The target is an antibiotic biosynthesis monooxygenase from Vibrio.

Target sequence: MDTVTLTGYIIVPSKQLAQVRAAMVRHIQLTRQESGCLSFTISQDQANPQKFYVNESFVDKAAFEFHQSRVKRSYWGRVSQDVERHYKINGLDGDKSNNKDR

Starting nanobody, numbered sequentially along the chain: QVQLVESGGGLAKPGGSLRLSCVATGTISSIFLYGWYRQAPGKDRELVAEILSSGRTYYADSVKGRFTISRDDAKNAVYLQMSDLKSEDTAVYYCNIDEYLVRDGILKQRSYWGQGTRVTVSS

Folding the sequences together gives this model.
């Protein structure tokens, strides 16, 4: 059971900033209520109001995939469609045939 | 190049049944979900059902108890068993597969869609 961690940032288009920021509050609350969510933070950059740092941690791959599925169906998913996402992820299996300890 | 091919649509009577099939061709790195969507004339495409790589499922309220999604990993296939069909189920049904790719720690996601299969429910 490998913890999945995601770090990075998003860029919110200026025309959608107010709507996306408002939607973040409920999105964070719902994510933290997921049984597999270990941590979840979004914080606005102090100098660039359109940039938000994202840090996420989930107990395993299934928990991360549940989160992605819920987001896909959520209000957050709808209002954040045009957000640029710049993510690094660890603990997600990218090589199914050769998943060794390497 | 990934291609999704749906089949199994057609004409049904109210209360009848149909089984939709979708088979993926090409190379898919890591599937995280299979989905079925539908689009009725003049309406937006809506999610009908999905099944995650973990086996967890989701159904739209309008089809709960009547439709069942399932998968066959050996064939890269997903199915939708439709029972107790109603006129409101009339739509073009689309297969969807979402995959993720991780390279050098960077996450990319891709969605694939089929061409659609028509389901018509009428008396």

Every structure and binding outcome described here is a computational prediction, not a measurement.

## Step 1: Phe32→Tyr

With Phe32→Tyr in CDR1, predicted binding to the target moves upward. Both rings lie against Glu65 and Gln68 on the target's helix, and the neighboring binder residue Leu33 now reaches target Ser69. Tyrosine keeps the aromatic surface and adds a hydroxyl, which may suit these polar surroundings, although it forms no new hydrogen bond. This variant becomes the reference, the design on which later swaps are made and against which they are compared.

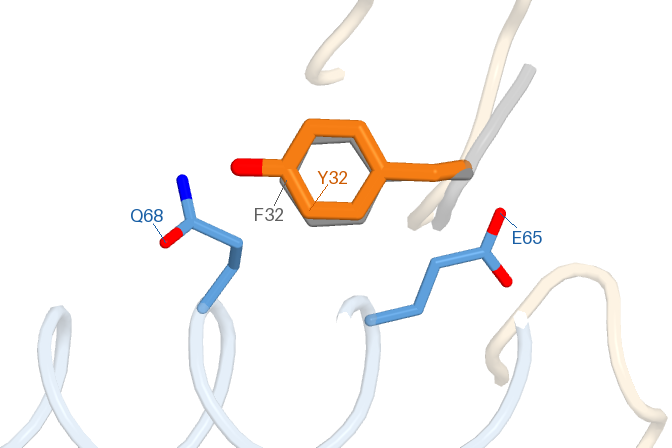
Phe32→Tyr, with the old side chain in gray, the new one in orange, and target residues Glu65 and Gln68 in blue. These views use one predicted model apiece and draw its polar contacts as dashes; a bond that most other predictions lack is treated as absent in the text.

## Step 2: Gly105→Ser

The predicted call on Gly105→Ser in CDR3 is that it reduces binding. Serine retains glycine's main-chain hydrogen bond to Ile89 on a target strand and adds a hydrogen bond to target Asn90, so the contacts do not explain the decline. One possibility is that the loop needs a backbone geometry that glycine adopts more easily. Gly105 stays.

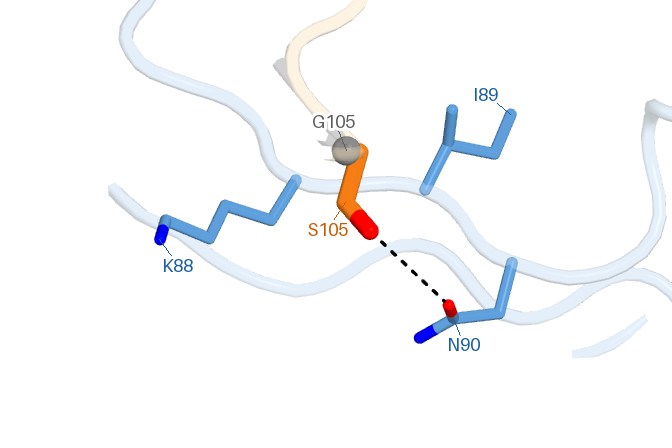
Gly105→Ser with target Lys88, Ile89 and Asn90.

## Step 3: Tyr100→Val

For Tyr100→Val in CDR3, the computed binding outlook is strongly negative. In the reference, the tyrosine hydrogen-bonds to target Lys61 and rests against target Leu92, linking the helix to a loop. With valine, the binder can no longer be placed reliably on the target. A short, branched side chain presumably cannot span that distance, and it has no polar group to offer. The swap is dropped.

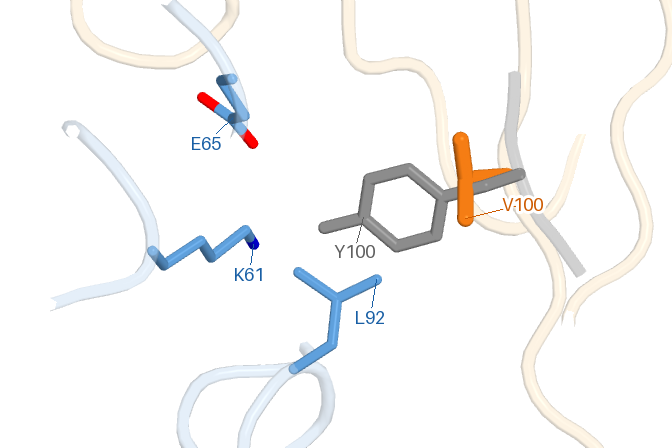
Tyr100→Val with target Lys61, Glu65 and Leu92.

## Step 4: Gln109→Ile

Once Gln109→Ile is introduced in CDR3, the nanobody is predicted to bind neither more tightly nor more weakly. Glutamine only grazes target Gln68, and isoleucine does the same. Greater hydrophobicity appears to bring little when the side chain gains no real contact. The reference is unchanged.

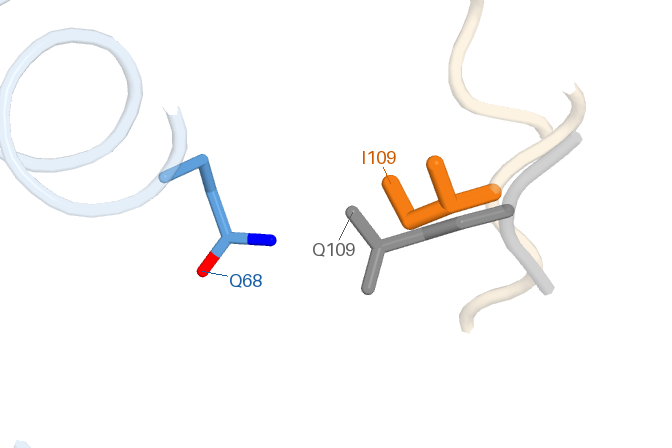
Gln109→Ile with target Gln68.

## Step 5: Arg56→Trp, Tyr58→Asn and Leu107→Phe

The binder with Arg56→Trp and Tyr58→Asn in CDR2 and Leu107→Phe in CDR3 is expected to bind about as avidly as the reference. Trp56 lies against target Phe66, as the arginine does, while Asn58 gives up most of the tyrosine's contact with target Arg73. Phe107 keeps the main-chain hydrogen bond to target Tyr87 and the packing against Tyr87 and Ile89, and it extends to target Leu6, Phe64 and Leu92. A gain in this hydrophobic patch may offset a loss at Arg73, but the effects cannot be separated. None of the swaps is kept.

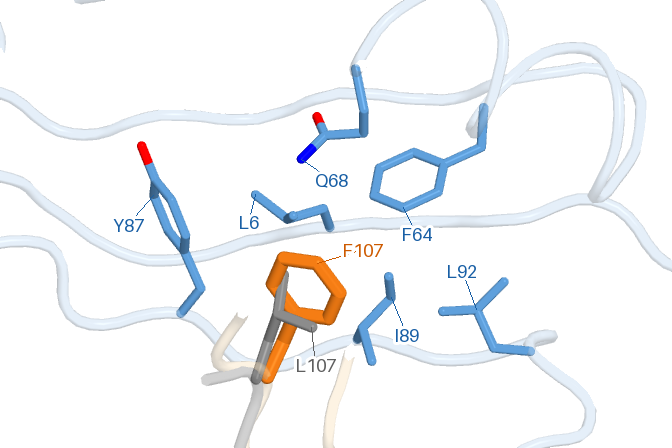
Leu107→Phe with target Leu6, Phe64, Gln68, Tyr87, Ile89 and Leu92.

## Step 6: Glu50→Gly, Val102→Ile and Leu107→Tyr

Combining Glu50→Gly in CDR2 with Val102→Ile and Leu107→Tyr in CDR3 sends predicted binding downward. Glycine forfeits the glutamate's hydrogen bond to target Ser69 and its salt bridge with target Arg73, although binder Tyr58 now touches Ser69. Ile102 adds target Leu92 to valine's contact with Ile89. Tyr107 covers the same patch as Phe107 in step 5 and also hydrogen-bonds to target Gln68. The lost salt bridge is a plausible cost, but no swap is isolated, and the reference stands.

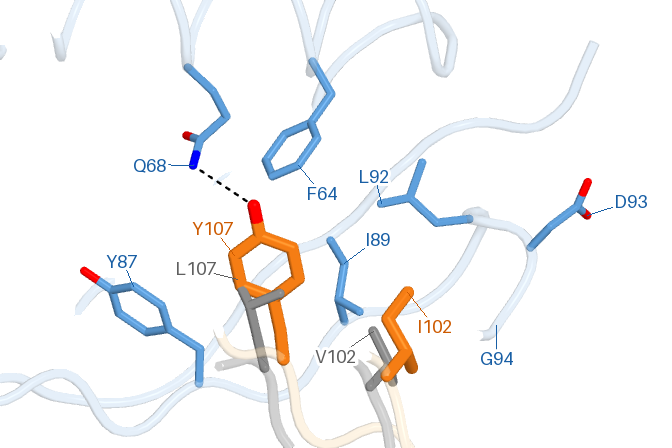
Leu107→Tyr and Val102→Ile with target Phe64, Gln68, Tyr87, Ile89 and Leu92.

## Step 7: Ser54→Pro

The prediction for Ser54→Pro in CDR2 is that it does essentially nothing to binding. Serine only brushes target Ala62 and Glu65, and proline makes no lasting contact. Nearby, binder Ser53 loses its hydrogen bond to Glu65, and binder Arg56 trades its packing on target Phe66 for a hydrogen bond to the Ala62 backbone. Binder Glu50 gains packing against target Arg73. These changes seem to balance, and Ser54 is retained.

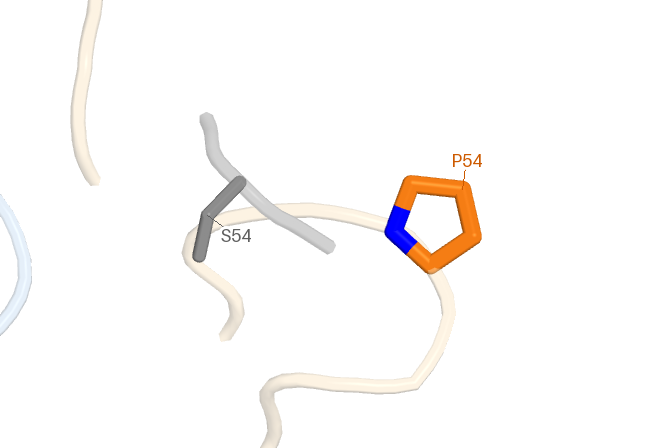
Ser54→Pro, with the old binder laid onto the new pose and no target residue near enough to be drawn.

## Step 8: Ser54→Arg, Tyr58→Phe and Asp98→Thr

For Ser54→Arg and Tyr58→Phe in CDR2 together with Asp98→Thr in CDR3, the predicted outlook is sharply negative. Arg54 settles against target Ala62, and Phe58 adds target Phe66 to the existing contact with Arg73. Thr98 reduces the aspartate's salt bridge with target Lys72 to a hydrogen bond.

The binder also shifts. Its Tyr32 leaves target Glu65 and Gln68, and its Tyr100 leaves target Leu92, while binder Ser30, Ile31 and Ser53 find new contacts with target Gly94, Leu92 and Glu65, respectively. Losing the charge pair and displacing the tyrosines could explain the fall, though no single swap can be blamed. All are discarded.

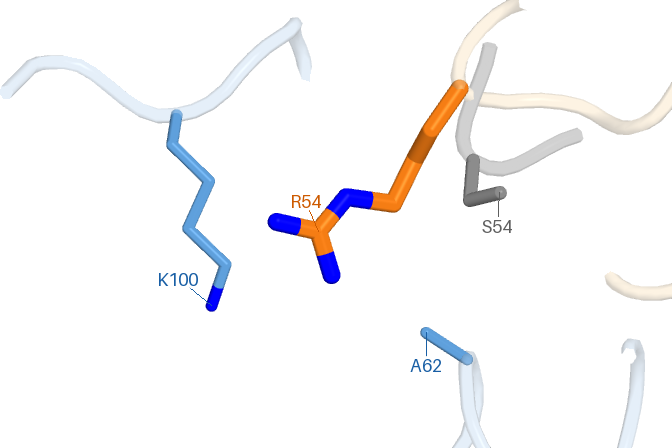
Ser54→Arg with target Ala62 and Lys100.

## Step 9: Val102→Ile, Lys108→Arg and Gln109→Ile

Once Val102→Ile, Lys108→Arg and Gln109→Ile are introduced in CDR3, the nanobody becomes a weaker binder in the prediction. Ile102 again touches target Leu92 as well as Ile89. Neither lysine nor arginine at 108 engages the target consistently, and Ile109 still only skims target Gln68. The contacts do not account for the loss. Because Gln109→Ile alone is neutral, suspicion falls on the other swaps or on the combination. The reference stays as it is.

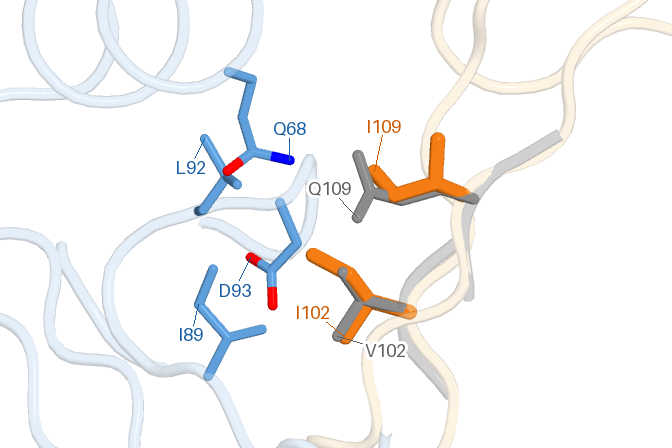
Val102→Ile and Gln109→Ile with target Gln68, Ile89 and Leu92.

## Step 10: Val102→Ile, Ile106→Thr and Gln109→Ile

The binder with Val102→Ile, Ile106→Thr and Gln109→Ile in CDR3 is expected to bind less avidly than the reference. Ile102 and Ile109 behave as in step 9. Thr106 hydrogen-bonds to target Lys88, where isoleucine only lightly touches Tyr87 and Lys88. The binder repositions: its Asp104 gains a backbone hydrogen bond to Lys88, and its Leu107 packs against target Phe64 in place of Tyr87.

Val102→Ile is common to steps 6, 9 and 10, which suggests that extra bulk there is unhelpful, but it is never tested alone. These swaps are not carried forward.

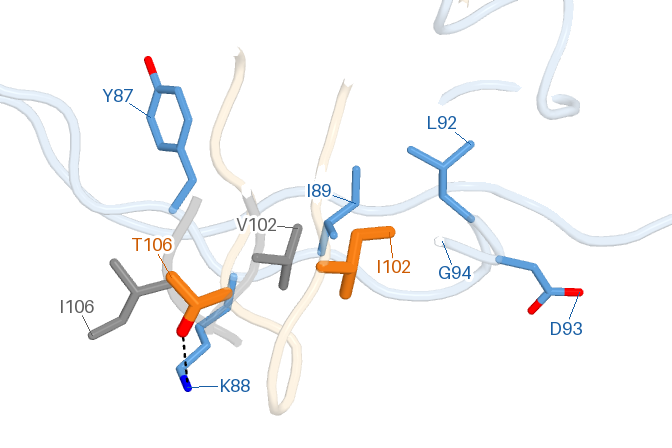
Val102→Ile and Ile106→Thr with target Tyr87, Lys88, Ile89 and Leu92.

## Step 11: Tyr100→Arg

With Tyr100→Arg in CDR3, computed binding moves steeply downward. Arginine keeps the contact with target Leu92 and forms a salt bridge with target Glu65, but it puts a positive charge beside target Lys61, the tyrosine's hydrogen-bond partner. Binder Tyr32 loses its packing on Glu65, while binder Leu33 and Ile106 gain contact with target Lys72 and Lys88. Repulsion may contribute, but uncharged valine also fares badly, so the shared cause is more likely the loss of the phenolic ring. Tyr100 remains.

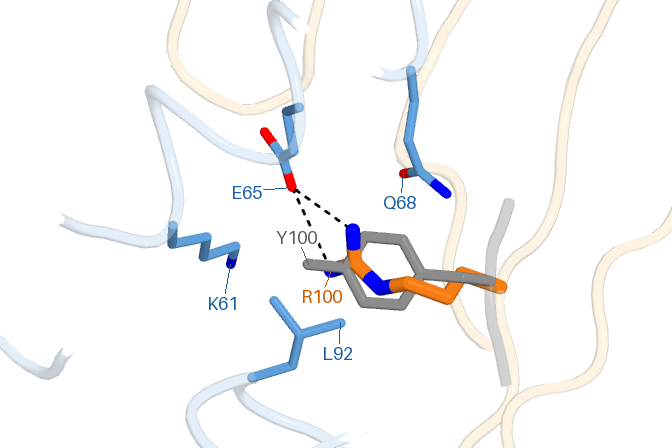
Tyr100→Arg with target Lys61, Glu65, Gln68 and Leu92.

## Step 12: Gln109→Phe

The predicted call on Gln109→Phe in CDR3 is that it enhances binding. Where glutamine makes only glancing contact with target Gln68, phenylalanine packs against Gln68 and the aromatic target residues Phe64 and Tyr87. Since isoleucine brings no benefit here, the gain probably comes from the reach and flat face of the ring, which bridges the target's helix and strand. This variant, carrying Tyr32 and Phe109, becomes the reference.

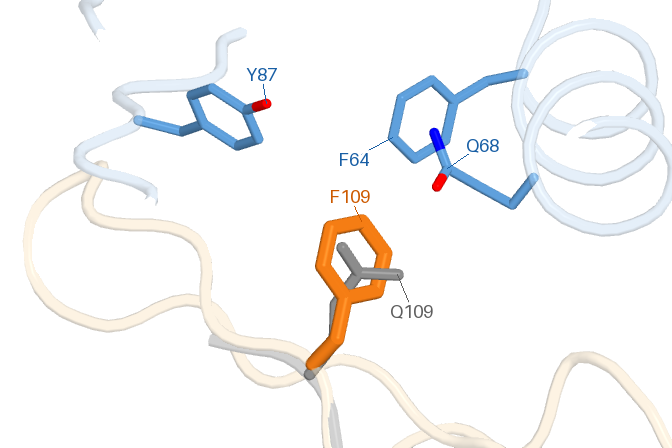
Gln109→Phe with target Phe64, Gln68 and Tyr87.

## Step 13: Tyr100→Arg with Phe109 present

For Tyr100→Arg on the new reference, the modelled outlook is heavily negative. Here the tyrosine hydrogen-bonds to target Lys61 and Glu65 and packs against Glu65 and Leu92. With arginine, no dependable binding arrangement emerges. The added packing at 109 evidently cannot compensate for the missing tyrosine, and the swap is set aside.

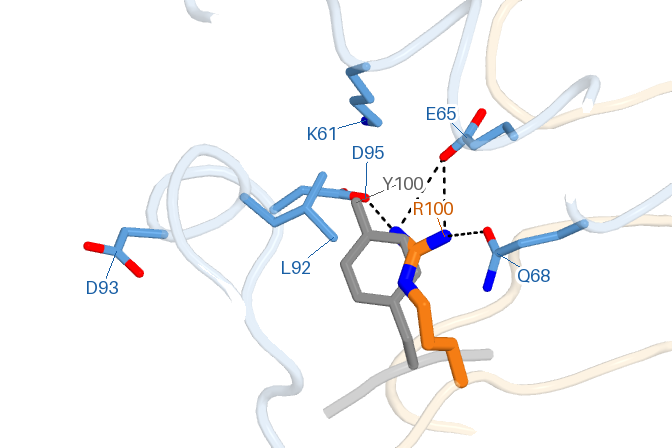
Tyr100→Arg with target Lys61, Glu65, Gln68 and Leu92.

## Step 14: Tyr32→Asp, Tyr58→His and Tyr100→Thr

Once Tyr32→Asp, Tyr58→His and Tyr100→Thr are introduced across the three CDRs, the nanobody is predicted to be a far weaker binder. Its placement becomes too uncertain to assign new contacts. The swaps remove the rings that lie on target Glu65 and Gln68 (Tyr32), Arg73 (Tyr58), and Glu65 and Leu92 (Tyr100). Earlier steps suggest that losing Tyr100 could suffice, but the individual contributions are unknown. The reference is retained.

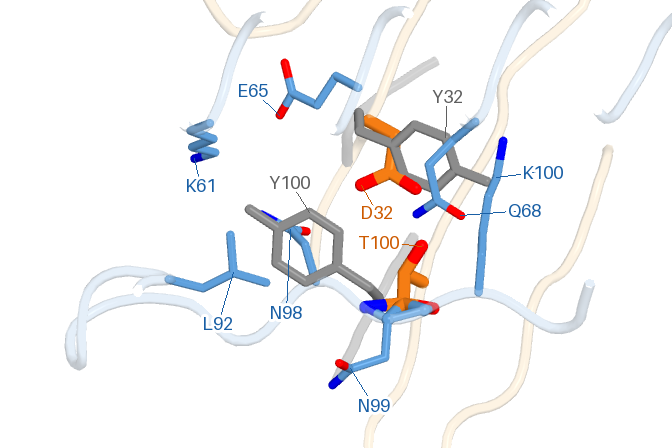
Tyr100→Thr and Tyr32→Asp with target Lys61, Glu65, Gln68 and Leu92.

## Step 15: Tyr32→Glu

The binder with Tyr32→Glu in CDR1 is expected to bind far less avidly than the reference, and it has no well-defined position on the target. The swap removes the ring that covers target Glu65 and Gln68 and would bring a negative charge close to Glu65. Both effects probably count against it, consistent with the aspartate-containing variant of step 14. Tyr32 stays.

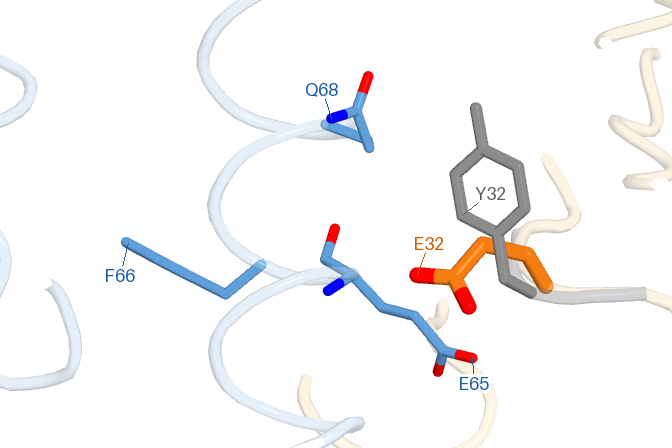
Tyr32→Glu, with the variant laid onto the earlier design's pose beside target Glu65, Phe66 and Gln68.

## Step 16: Arg56→Trp

With Arg56→Trp alone in CDR2, predicted binding shows no clear movement. Either side chain lies against target Phe66. Elsewhere, binder Glu50 gains packing on target Arg73, and binder Tyr100 loses its hydrogen bond to target Lys61. As in step 5, the position seems to accept either large side chain regardless of charge. Arg56 is kept.

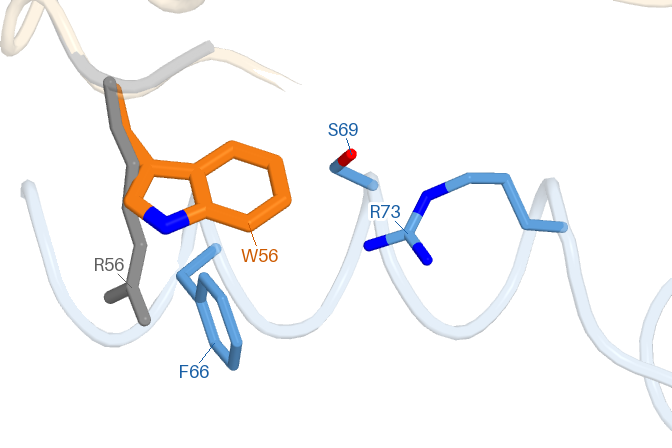
Arg56→Trp with target Phe66, Ser69 and Arg73.

## Step 17: Glu50→Asp, Leu52→Asp and Tyr58→Glu

The predicted call on Glu50→Asp, Leu52→Asp and Tyr58→Glu in CDR2 is that together they enhance binding. Asp50 keeps the salt bridge with target Arg73 but gives up the hydrogen bond to target Ser69. Asp52 loses leucine's contact with target Phe66, yet it packs against and hydrogen-bonds to Ser69 and forms its own salt bridge with Arg73. Glu58 lies against Arg73, as the tyrosine does.

The binder shifts, bringing its Tyr32 onto target Ser69, Leu33 onto Lys72 and Tyr100 onto Phe64. Binder Leu47 leaves Arg73, Phe109 leaves Phe64, and Tyr100 loses its bond to Lys61. An acidic cluster around Arg73 is a plausible source of the gain, though the credit belongs to the set. This variant becomes the reference.

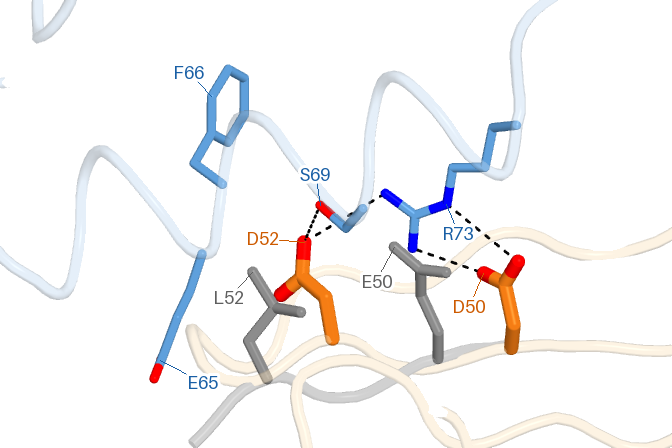
Leu52→Asp and Glu50→Asp with target Glu65, Phe66, Ser69 and Arg73.

## The resulting design

The best design overall is that of step 17, which carries Phe32→Tyr, Glu50→Asp, Leu52→Asp, Tyr58→Glu and Gln109→Phe. It is predicted to bind far better than the starting nanobody, and its interface is modelled with confidence.

Final sequence: QVQLVESGGGLAKPGGSLRLSCVATGTISSIYLYGWYRQAPGKDRELVADIDSSGRTEYADSVKGRFTISRDDAKNAVYLQMSDLKSEDTAVYYCNIDEYLVRDGILKFRSYWGQGTRVTVSS

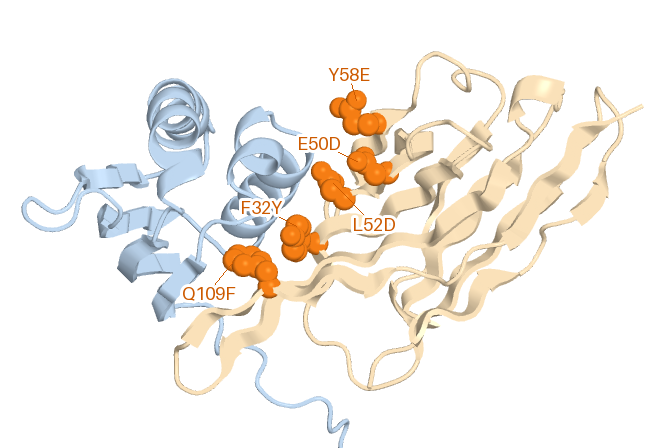
The whole final complex, with the target in pale blue, the binder in pale orange, and the side chains that differ from the start as orange spheres.

## What the predictions favor

Along the target's helix, the predictions favor tyrosine at binder position 32, over Glu65, Gln68 and Ser69, and at position 100, against Phe64, Glu65 and loop residue Leu92. Binder Ser53 adds a hydrogen bond to Glu65. The basic end of the helix appears to suit acidic partners: binder Asp50, Asp52 and Glu58 gather around target Arg73, while Asp98, supported by Asn96, holds target Lys72.

At the target's strand, the favored design pairs the backbone of binder Gly105 and Leu107 with Ile89 and Tyr87. Binder Val102 and Leu107 cover the adjoining hydrophobic surface, and an aromatic ring at 109 reaches target Gln68 and Tyr87. Binder positions 54 and 56 show some tolerance.

The predictions argue most strongly against replacing binder Tyr100 or placing an acid at 32, and also against serine at 105. With less certainty, since these swaps occur only in combinations, they discourage removing the acids at 50 and 98 or enlarging Val102. Extra contacts alone do not reliably improve predicted binding, and the favored designs keep their aromatic anchors and charge pairs intact.